A nanobody against an ANR family transcriptional regulator

The target is an ANR family transcriptional regulator from Haemophilus: MRPTYKTYAESAVKAEKKGHYLEAAKNWADAKRHTAVQKNIEYCQHRIDFCERHHFRLKSMGEINEKTPASRNV

The starting nanobody, numbered sequentially along its chain, is: EVQLVESGGGLVQPGGSLTLSCAASGFTPDFLIDAWYRQAPGKKRELVAGIGYSGYLHYMDSVKGRFTISRDNAKNSVYLQMNSLRAEDTAVYYCARMTISSYTGELITHWGQGTLVTVSS

Predicted complex (target, then binder):
């Protein structure tokens, strides 16, 4: 199935609900690239900003690092 | 394939300045998040500064106004300008780049080798 704006936006929303803000930001960035509607582009940009701000805030608090399933830090 | 190489560390006096550089190679120019972390002996690695895909800037409270993170995508490089250095800034500084696997959706953090910054009289 070929990804569409809606596919990426739905994946972004699911990631936000899980608190996986960088995954969400990436999906919003992908959604943004799959639409020519200016209002959708602006909405995606606002969600990217929101998600990145929350990601860094959680990382500085140290909590999200302990629960990231992909961490390879030694 | 992917590589991050830090440089610019050294010995500096309190109040001094230093610029750290991070040369990135092998990454796909897509969704990239960059950060500087540091780790002092006996302490946990801590986020110092971050720069988002969108250009969002984040700084830990103790370095705000003294440190500036920047990224030059044309040079595949990330920088940390450190001014008004203090003894407590002494640490190994690590460049980190975060990507999302397009195969699994998994967050992957790539680390450089680290560069030592010593602030001492």
């Amino acid at each position: 199935m070929r990804p569409t704006y809606k596919t990426y936006a739905e994946s972004a929303v699911k990631a936000e609900k899980k608190g996986h803000y960088l995954e969400a930001a990436k999906n919003w960035a992908d959604a943004k690239r799959h639409t020519a509607v200016q209002k959708n582009i602006e909405y995606c940009q606002h969600r990217i900003d929101f998600c990145e701000r929350h990601h860094f805030r959680l990382k500085s608090m140290g909590e999200i690092n302990e629960k990231t399933p992909a961490s390879r830090n030694v | 394939e992917v590589q991050l190489v830090e440089s610019g560390g050294g010995l500096v006096q309190p109040g001094g300045s230093l610029t750290l550089s991070c040369a990135a190679s092998g990454f796909t120019p897509d969704f990239l998040i960059d950060a500087w972390y540091r780790q002092a002996p006996g302490k946990k690695r801590e986020l110092v500064a971050g720069i988002g895909y969108s250009g969002y800037l984040h700084y830990m409270d103790s370095v705000k106004g003294r440190f500036t993170i920047s990224r030059d995508n044309a040079k595949n490089s990330v920088y940390l300008q450190m001014n008004s250095l203090r003894a407590e800034d002494t640490a190994v500084y690590y460049c980190a780049r975060m990507t999302i696997s397009s195969y699994t959706g998994e967050l992957i953090t790539h680390w450089g080798q680290g560069t030592l910054v010593t602030v001492s009289s």

All structures and binding effects described here come from computation rather than experiment.

The first variant puts methionine in place of the binder's Phe31 and serine in place of Gly50. Predicted binding is much weaker. In the parent sequence, Phe31 of CDR1 rests on the target's Ala25, Lys26 and Ala29, while Gly50 of CDR2 grazes target Phe56. The variant has no reliable modelled pose, so lost ring packing is only a possible cause.

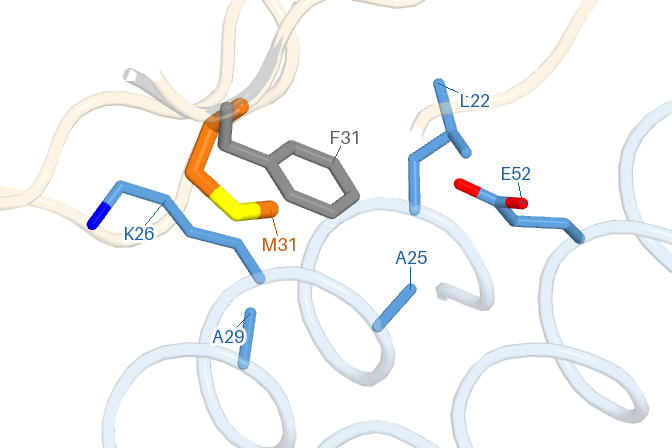
Methionine in place of Phe31, overlaid on the parent pose near target Ala25, Lys26 and Ala29, with the old side chain gray, the new one orange and target residues blue. Only one of the repeated predictions is pictured each time, with dashes for its possible hydrogen bonds; the text counts only contacts that most of the models share.

Threonine in place of Gly50, with leucine in place of Ile108, leaves predicted binding about the same. Thr50 packs against target Phe56, while position 108 makes no lasting contact either way. The binder shifts, with gains and losses of contact that may cancel, and the parent sequence is kept.

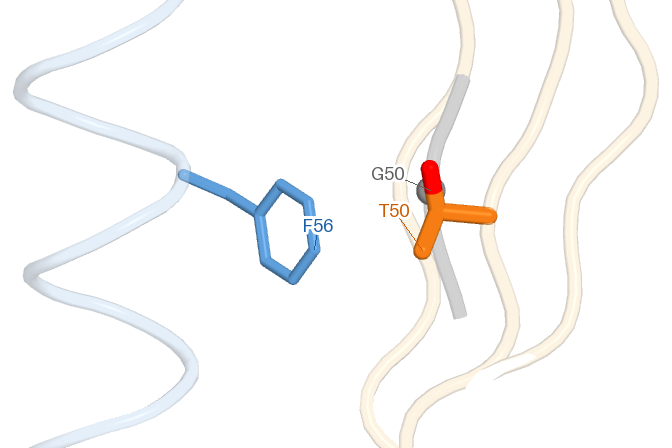
Threonine in place of Gly50, beside target Phe56.

With lysine in place of Phe31 and leucine in place of Glu106, the predicted effect is strongly negative. Glu106 has no steady partner to lose, whereas Lys31 would trade a packed ring for a positive charge near target Lys26. Repulsion is plausible, though the variant cannot be placed with confidence.

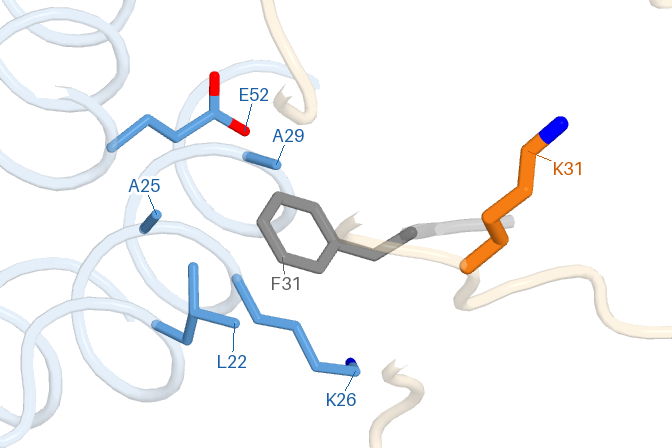
Lysine in place of Phe31, overlaid on the parent pose near target Ala25, Lys26 and Ala29.

Glutamine in place of both Asp30 and Phe31 of the binder, with phenylalanine in place of Leu107, makes predicted binding much weaker. In the parent, Asp30 forms a salt bridge with target Arg33, despite lying near the target's own Asp30, and Leu107 of CDR3 touches target Leu22. The new pose is uncertain, but giving up both the bridge and the Phe31 ring may be costly.

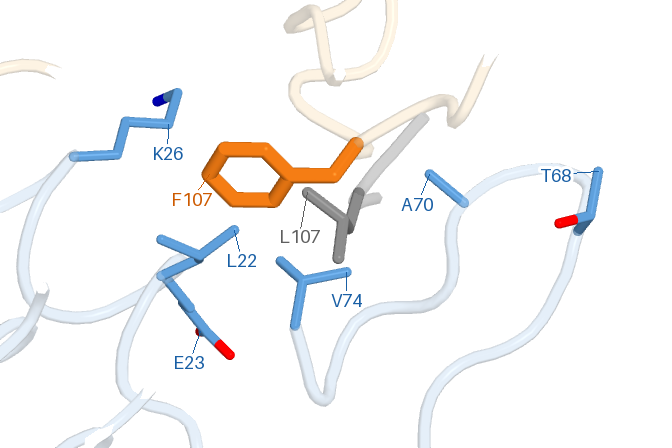
Phenylalanine in place of Leu107, with target Leu22, Glu23 and Lys26.

Isoleucine in place of Phe31 and arginine in place of Tyr53 weaken predicted binding. Tyr53 of CDR2 lies against target Ala29 and makes a backbone hydrogen bond to target Glu52. Both rings covering Ala29 thus go at once, a possible explanation that the unsettled pose cannot confirm.

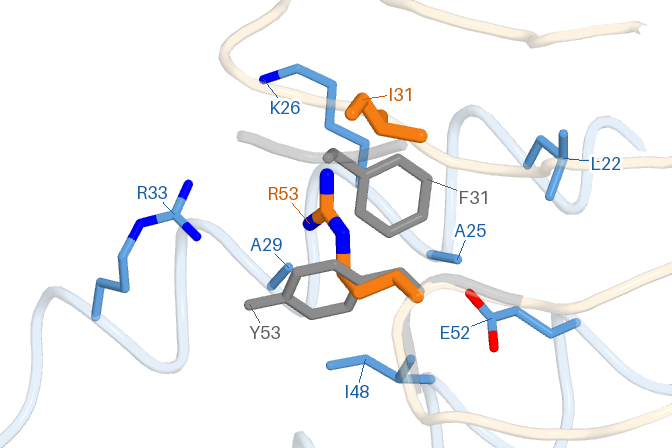
Arginine in place of Tyr53 and isoleucine in place of Phe31, overlaid on the parent pose near target Ala29, Arg33 and Glu52.

Phenylalanine in place of Gly52 and valine in place of Glu106 have an essentially neutral predicted effect. Gly52 only brushes the target, whereas Phe52 packs against its Leu22 and Glu52, and Val106 reaches its Pro69. The pose moves, however, and the binder's Ile33 and Leu47 lose contacts, perhaps offsetting the gain. Neither replacement is kept.

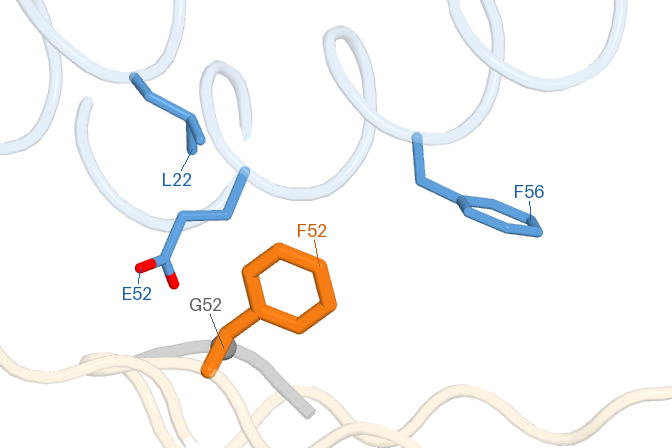
Phenylalanine in place of Gly52, among target Leu22, Glu52 and Phe56.

Isoleucine in place of Asp34, paired with arginine in place of Tyr53, gives weaker predicted binding. Asp34 only skims target Phe56 in the parent, and no dependable pose emerges for the variant. Arginine at 53 may be ill suited to nonpolar Ala29 and nearby Arg33 on the target, although its effect is not isolated.

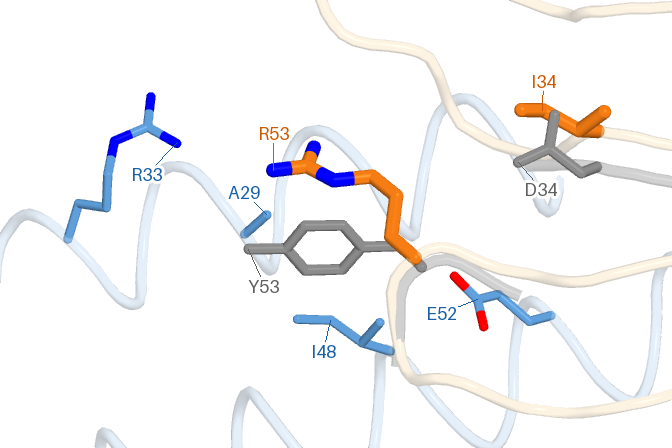
Arginine in place of Tyr53 and isoleucine in place of Asp34, with target Ala29, Arg33, Ile48 and Glu52.

For tryptophan in place of Tyr56 and serine in place of Thr109, the predicted effect is negative. Tyr56 of CDR2 lies across the target's Glu52, Arg53 and Phe56, while Thr109 has no stable contact. The larger indole may fit that surface poorly, but its placement is uncertain.

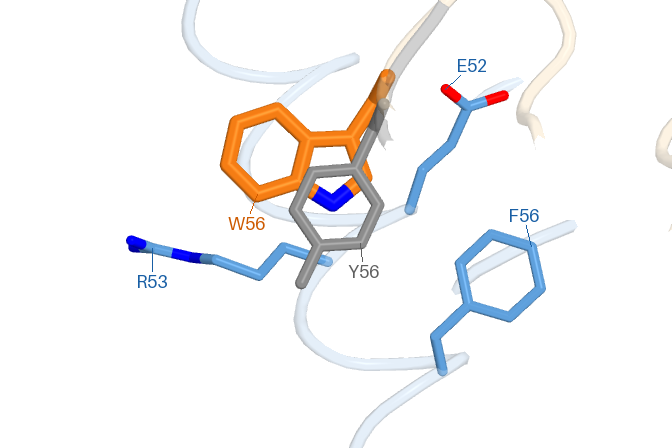
Tryptophan in place of Tyr56, with target Glu52, Arg53 and Phe56.

Valine in place of Ile33 and asparagine in place of Ser54 make predicted binding much stronger. Val33 of CDR1 keeps isoleucine's contacts with target Leu22 and Phe56 but no longer presses on Glu52. Asn54 gives up serine's hydrogen bonds to target Asp49 and Glu52 and makes only glancing contact. The smaller valine may relieve crowding, though the contacts do not readily explain so large a gain. This variant becomes the parent sequence.

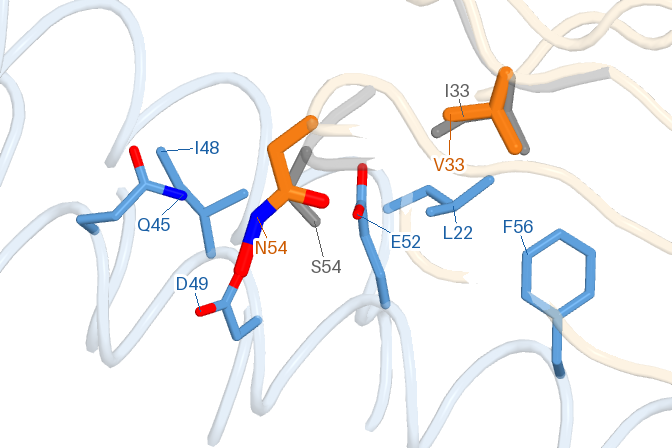
Valine in place of Ile33 and asparagine in place of Ser54, with target Leu22, Asp49, Glu52 and Phe56.

The next variant has tryptophan in place of Phe31, lysine in place of Gly50 and tyrosine in place of Asn54. Its predicted binding is far weaker. In the parent, Phe31 meets target Ala25 and Lys26, and the other two residues scarcely reach the target. All three replacements add bulk, so crowding is possible, but there is no trustworthy pose to show it.

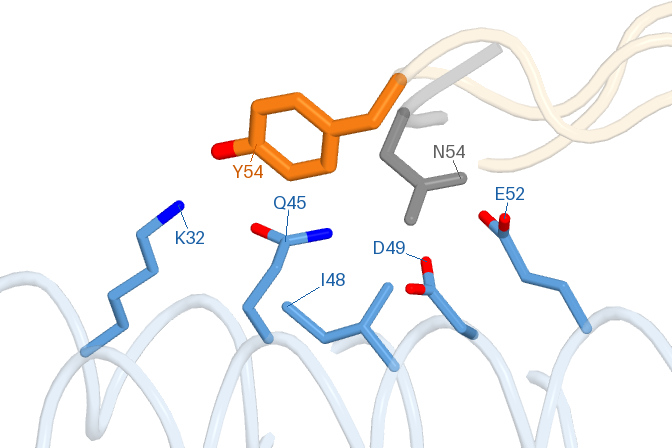
Tyrosine in place of Asn54, overlaid on the parent pose near target Gln45, Ile48, Asp49 and Glu52.

Valine in place of Gly50 and lysine in place of Ile100 have a large negative predicted effect. Ile100 of CDR3 sits against the target's Leu22, Glu23 and Lys26, so lysine would bring charge to a partly nonpolar patch that already holds a lysine. With the pose unresolved, Val50 near target Phe56 could also be responsible.

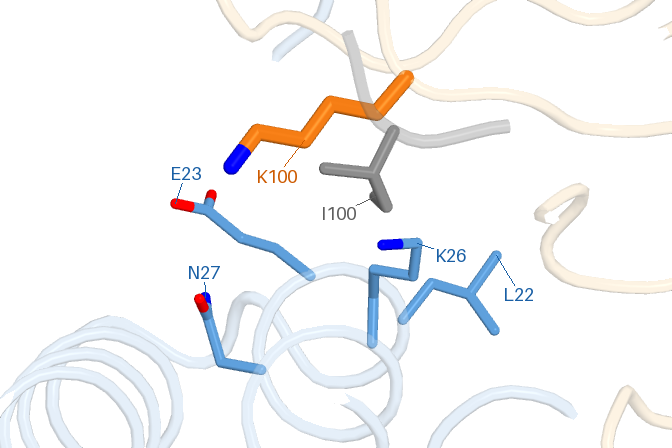
Lysine in place of Ile100, with target Leu22, Glu23 and Lys26.

With serine back in place of Asn54 and tyrosine in place of Met98, predicted binding is stronger. Ser54 recovers its side-chain and backbone hydrogen bonds to target Glu52. In CDR3, Met98 touches only target Leu22, whereas Tyr98 also reaches His55 and Lys59. Either the polar pairing or the broader packing could account for the gain, and both replacements are carried forward.

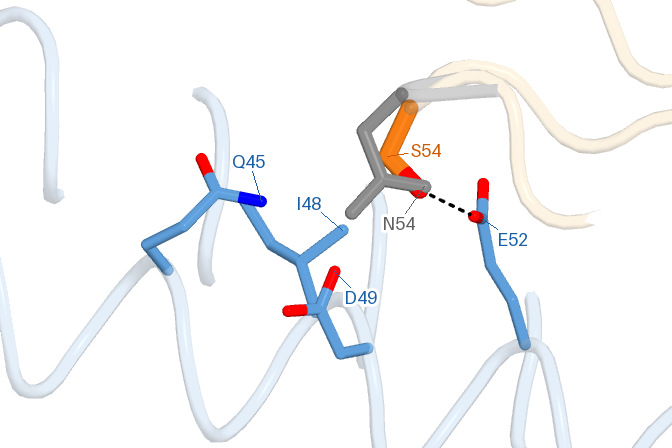
Serine in place of Asn54, with target Gln45, Ile48, Asp49 and Glu52.

Leucine in place of Phe31, phenylalanine in place of Tyr53 and glutamate in place of Leu107 together have a positive predicted effect. In a shifted pose, Leu31 touches target Lys26 and Ala29. Phe53 keeps the backbone bond to target Glu52, and its packing spreads from Ala29 to Ala25, Lys26, Ile48 and Glu52, suggesting that the ring settles in more fully without a hydroxyl and beside a smaller neighbour. Glu107 retains the contact with target Leu22 and adds a salt bridge to Lys59. All three enter the parent sequence, their separate contributions unknown.

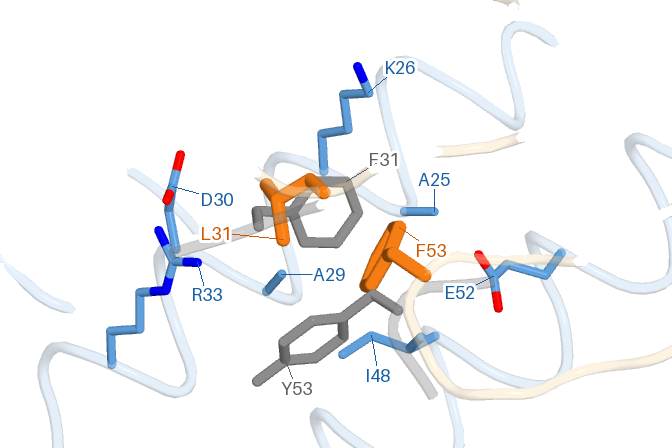
Phenylalanine in place of Tyr53 and leucine in place of Phe31, with target Ala25, Lys26, Ala29, Ile48 and Glu52.

Threonine in place of Tyr98, asparagine in place of Ser102 and alanine in place of Gly105 weaken predicted binding. The parent's Tyr98 now covers target His55, Phe56 and Lys59, whereas Thr98 only grazes Leu22. Asn102 gains a hydrogen bond to target Lys26 and Ala105 packs against Glu23. These apparently fail to make up for the missing ring and a shifted pose that lacks the salt bridge to target Arg33.

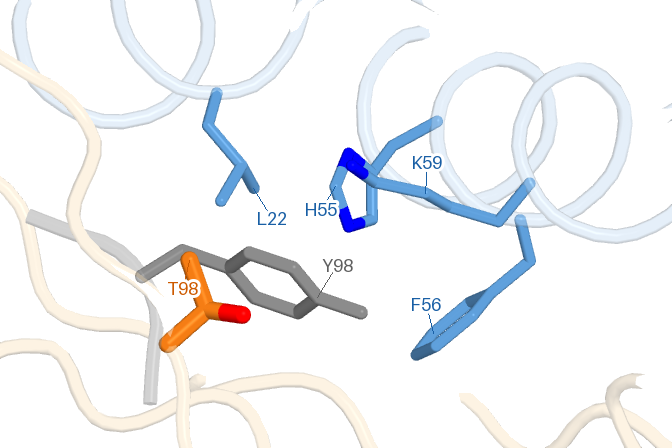
Threonine in place of Tyr98, with target Leu22, His55, Phe56 and Lys59.

With tryptophan in place of the binder's Asp30 and histidine in place of Val33, predicted binding is much weaker. Trp30 lies against target Arg33 but cannot form aspartate's salt bridge. His33 keeps valine's contacts and adds target Glu52 and His55, hydrogen bonding to the latter. The lost charge pair, or a larger polar ring beside target Leu22 and Phe56, may outweigh these additions.

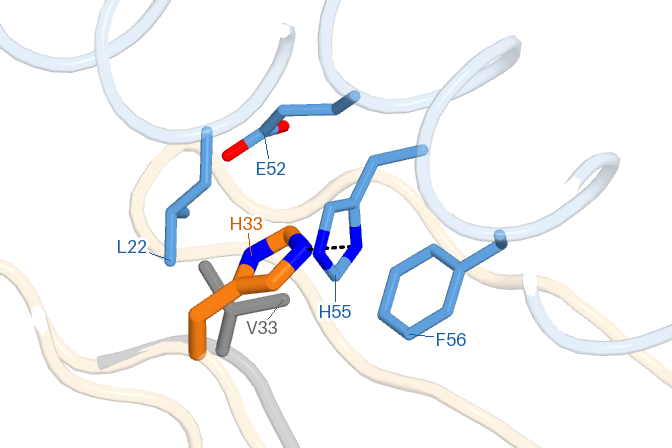
Histidine in place of Val33, among target Leu22, Glu52, His55 and Phe56.

Another variant combines valine in place of Gly50, phenylalanine in place of Tyr56 and threonine in place of Tyr98. The predicted effect is strongly negative. All three parent residues border target Phe56, so the packing around that ring may be disrupted, though no reliable pose is available to apportion the loss.

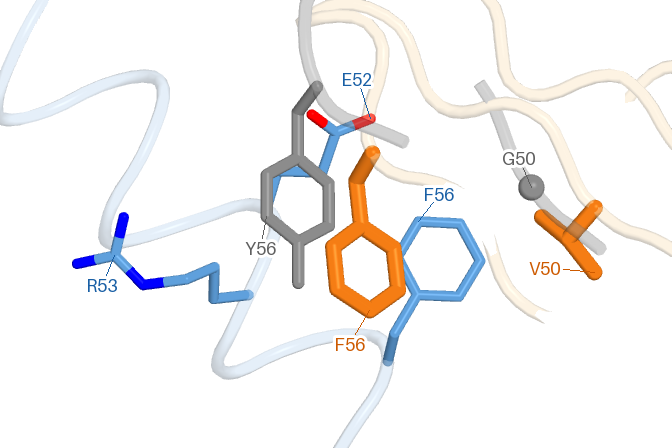
Phenylalanine in place of Tyr56 and valine in place of Gly50, with target Glu52, Arg53 and Phe56.

Tyrosine in place of Phe53 and leucine in place of Tyr98 give far weaker predicted binding. Tyr53 loses packing against target Ala25, Ile48 and Glu52, and the neighbouring Leu31 loses its hold on target Lys26 and Ala29. Leu98 contacts target Leu22 instead of His55, Phe56 and Lys59. Thinner packing in both regions probably explains the result.

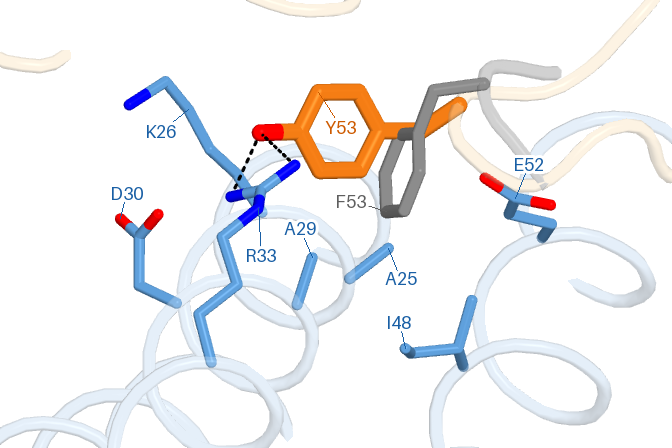
Tyrosine in place of Phe53, with target Ala25, Lys26, Ala29, Ile48 and Glu52.

For aspartate in place of Gly50 and arginine in place of Ser54, the predicted effect is large and negative. Asp50 presses a charged side chain against target Phe56, while Arg54 exchanges serine's hydrogen bonds to target Glu52 for a salt bridge with Asp49 and contact with Gln45. The binder moves, losing its bridge to target Arg33 and some packing by Leu31 and Val33, which seems to cost more than the new charge pair returns.

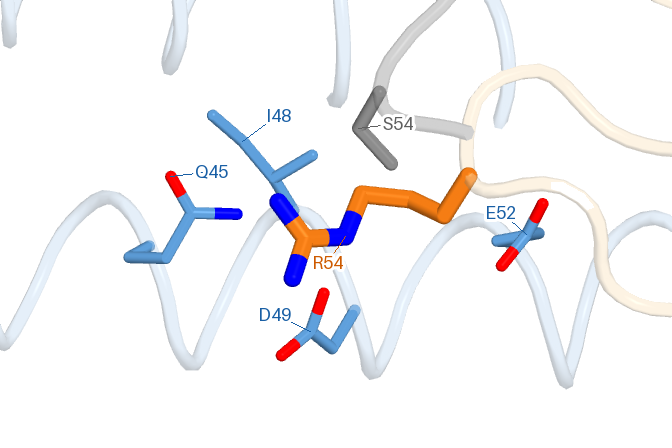
Arginine in place of Ser54, with target Gln45, Asp49 and Glu52.

Methionine in place of Ser54 and glutamine in place of Tyr56 make predicted binding weaker. Met54 touches target Gln45 and Ile48 but forfeits the hydrogen bonds to Glu52. Gln56 meets only target Asp49, giving up tyrosine's contacts with Glu52, Arg53 and Phe56. Either loss could matter, and the parent sequence stands.

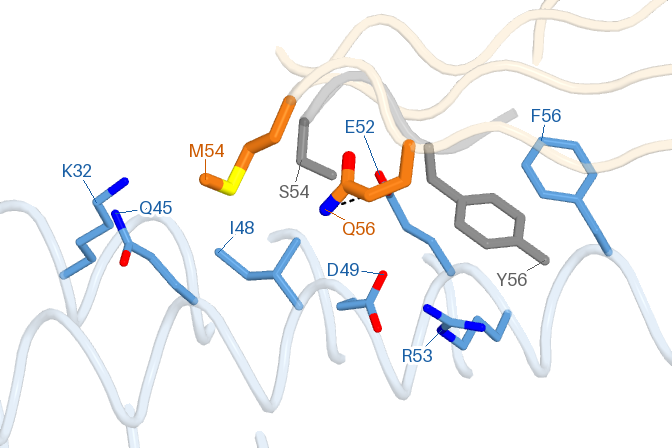
Methionine in place of Ser54 and glutamine in place of Tyr56, with target Gln45, Ile48, Asp49, Glu52, Arg53 and Phe56.

The best design of the series differs from the start by Leu31, Val33, Phe53, Tyr98 and Glu107. Its interface is modelled with confidence, and its predicted binding is much stronger than that of the starting nanobody.

Its sequence is: EVQLVESGGGLVQPGGSLTLSCAASGFTPDLLVDAWYRQAPGKKRELVAGIGFSGYLHYMDSVKGRFTISRDNAKNSVYLQMNSLRAEDTAVYYCARYTISSYTGEEITHWGQGTLVTVSS

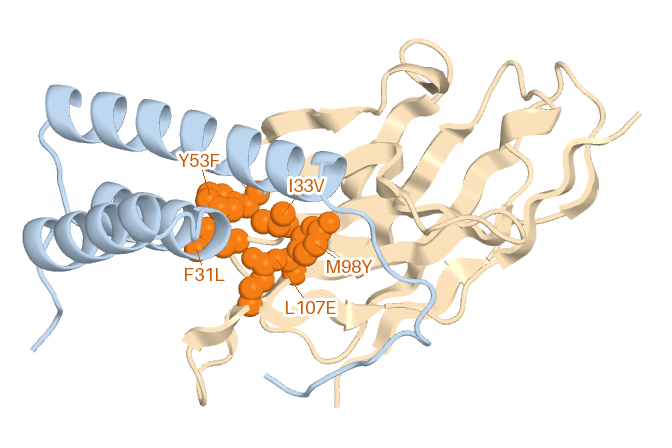
The whole final complex, with the target pale blue, the binder pale orange and the side chains that differ from the start as orange spheres.

Against this target, the predictions favor a binder that covers a helical surface with aromatic rings and modest aliphatic side chains. Phe53 spans the patch around target Ala25, Ala29 and Ile48, with Leu31 alongside. The binder's Tyr56, His58 and Tyr98 gather around target Phe56, a compact Val33 touches both that ring and target Leu22, and Ile100 adds packing on Leu22. The favored polar contacts are hydrogen bonds from a small Ser54 to target Glu52, and salt bridges from the binder's Asp30 and Glu107 to target Arg33 and Lys59, respectively.

Because the replacements come in groups, advice on any one position is an inference. The predictions lean against positive charge at binder positions 31, 53 and 100, a bulky residue at 33 or 54, replacing Tyr56, and removing the ring at 98. Glycine is the safest choice at 50, where only threonine appears in a variant without a predicted loss. Added contacts do not by themselves bring stronger predicted binding, especially when they come at the expense of existing packing and charge pairs.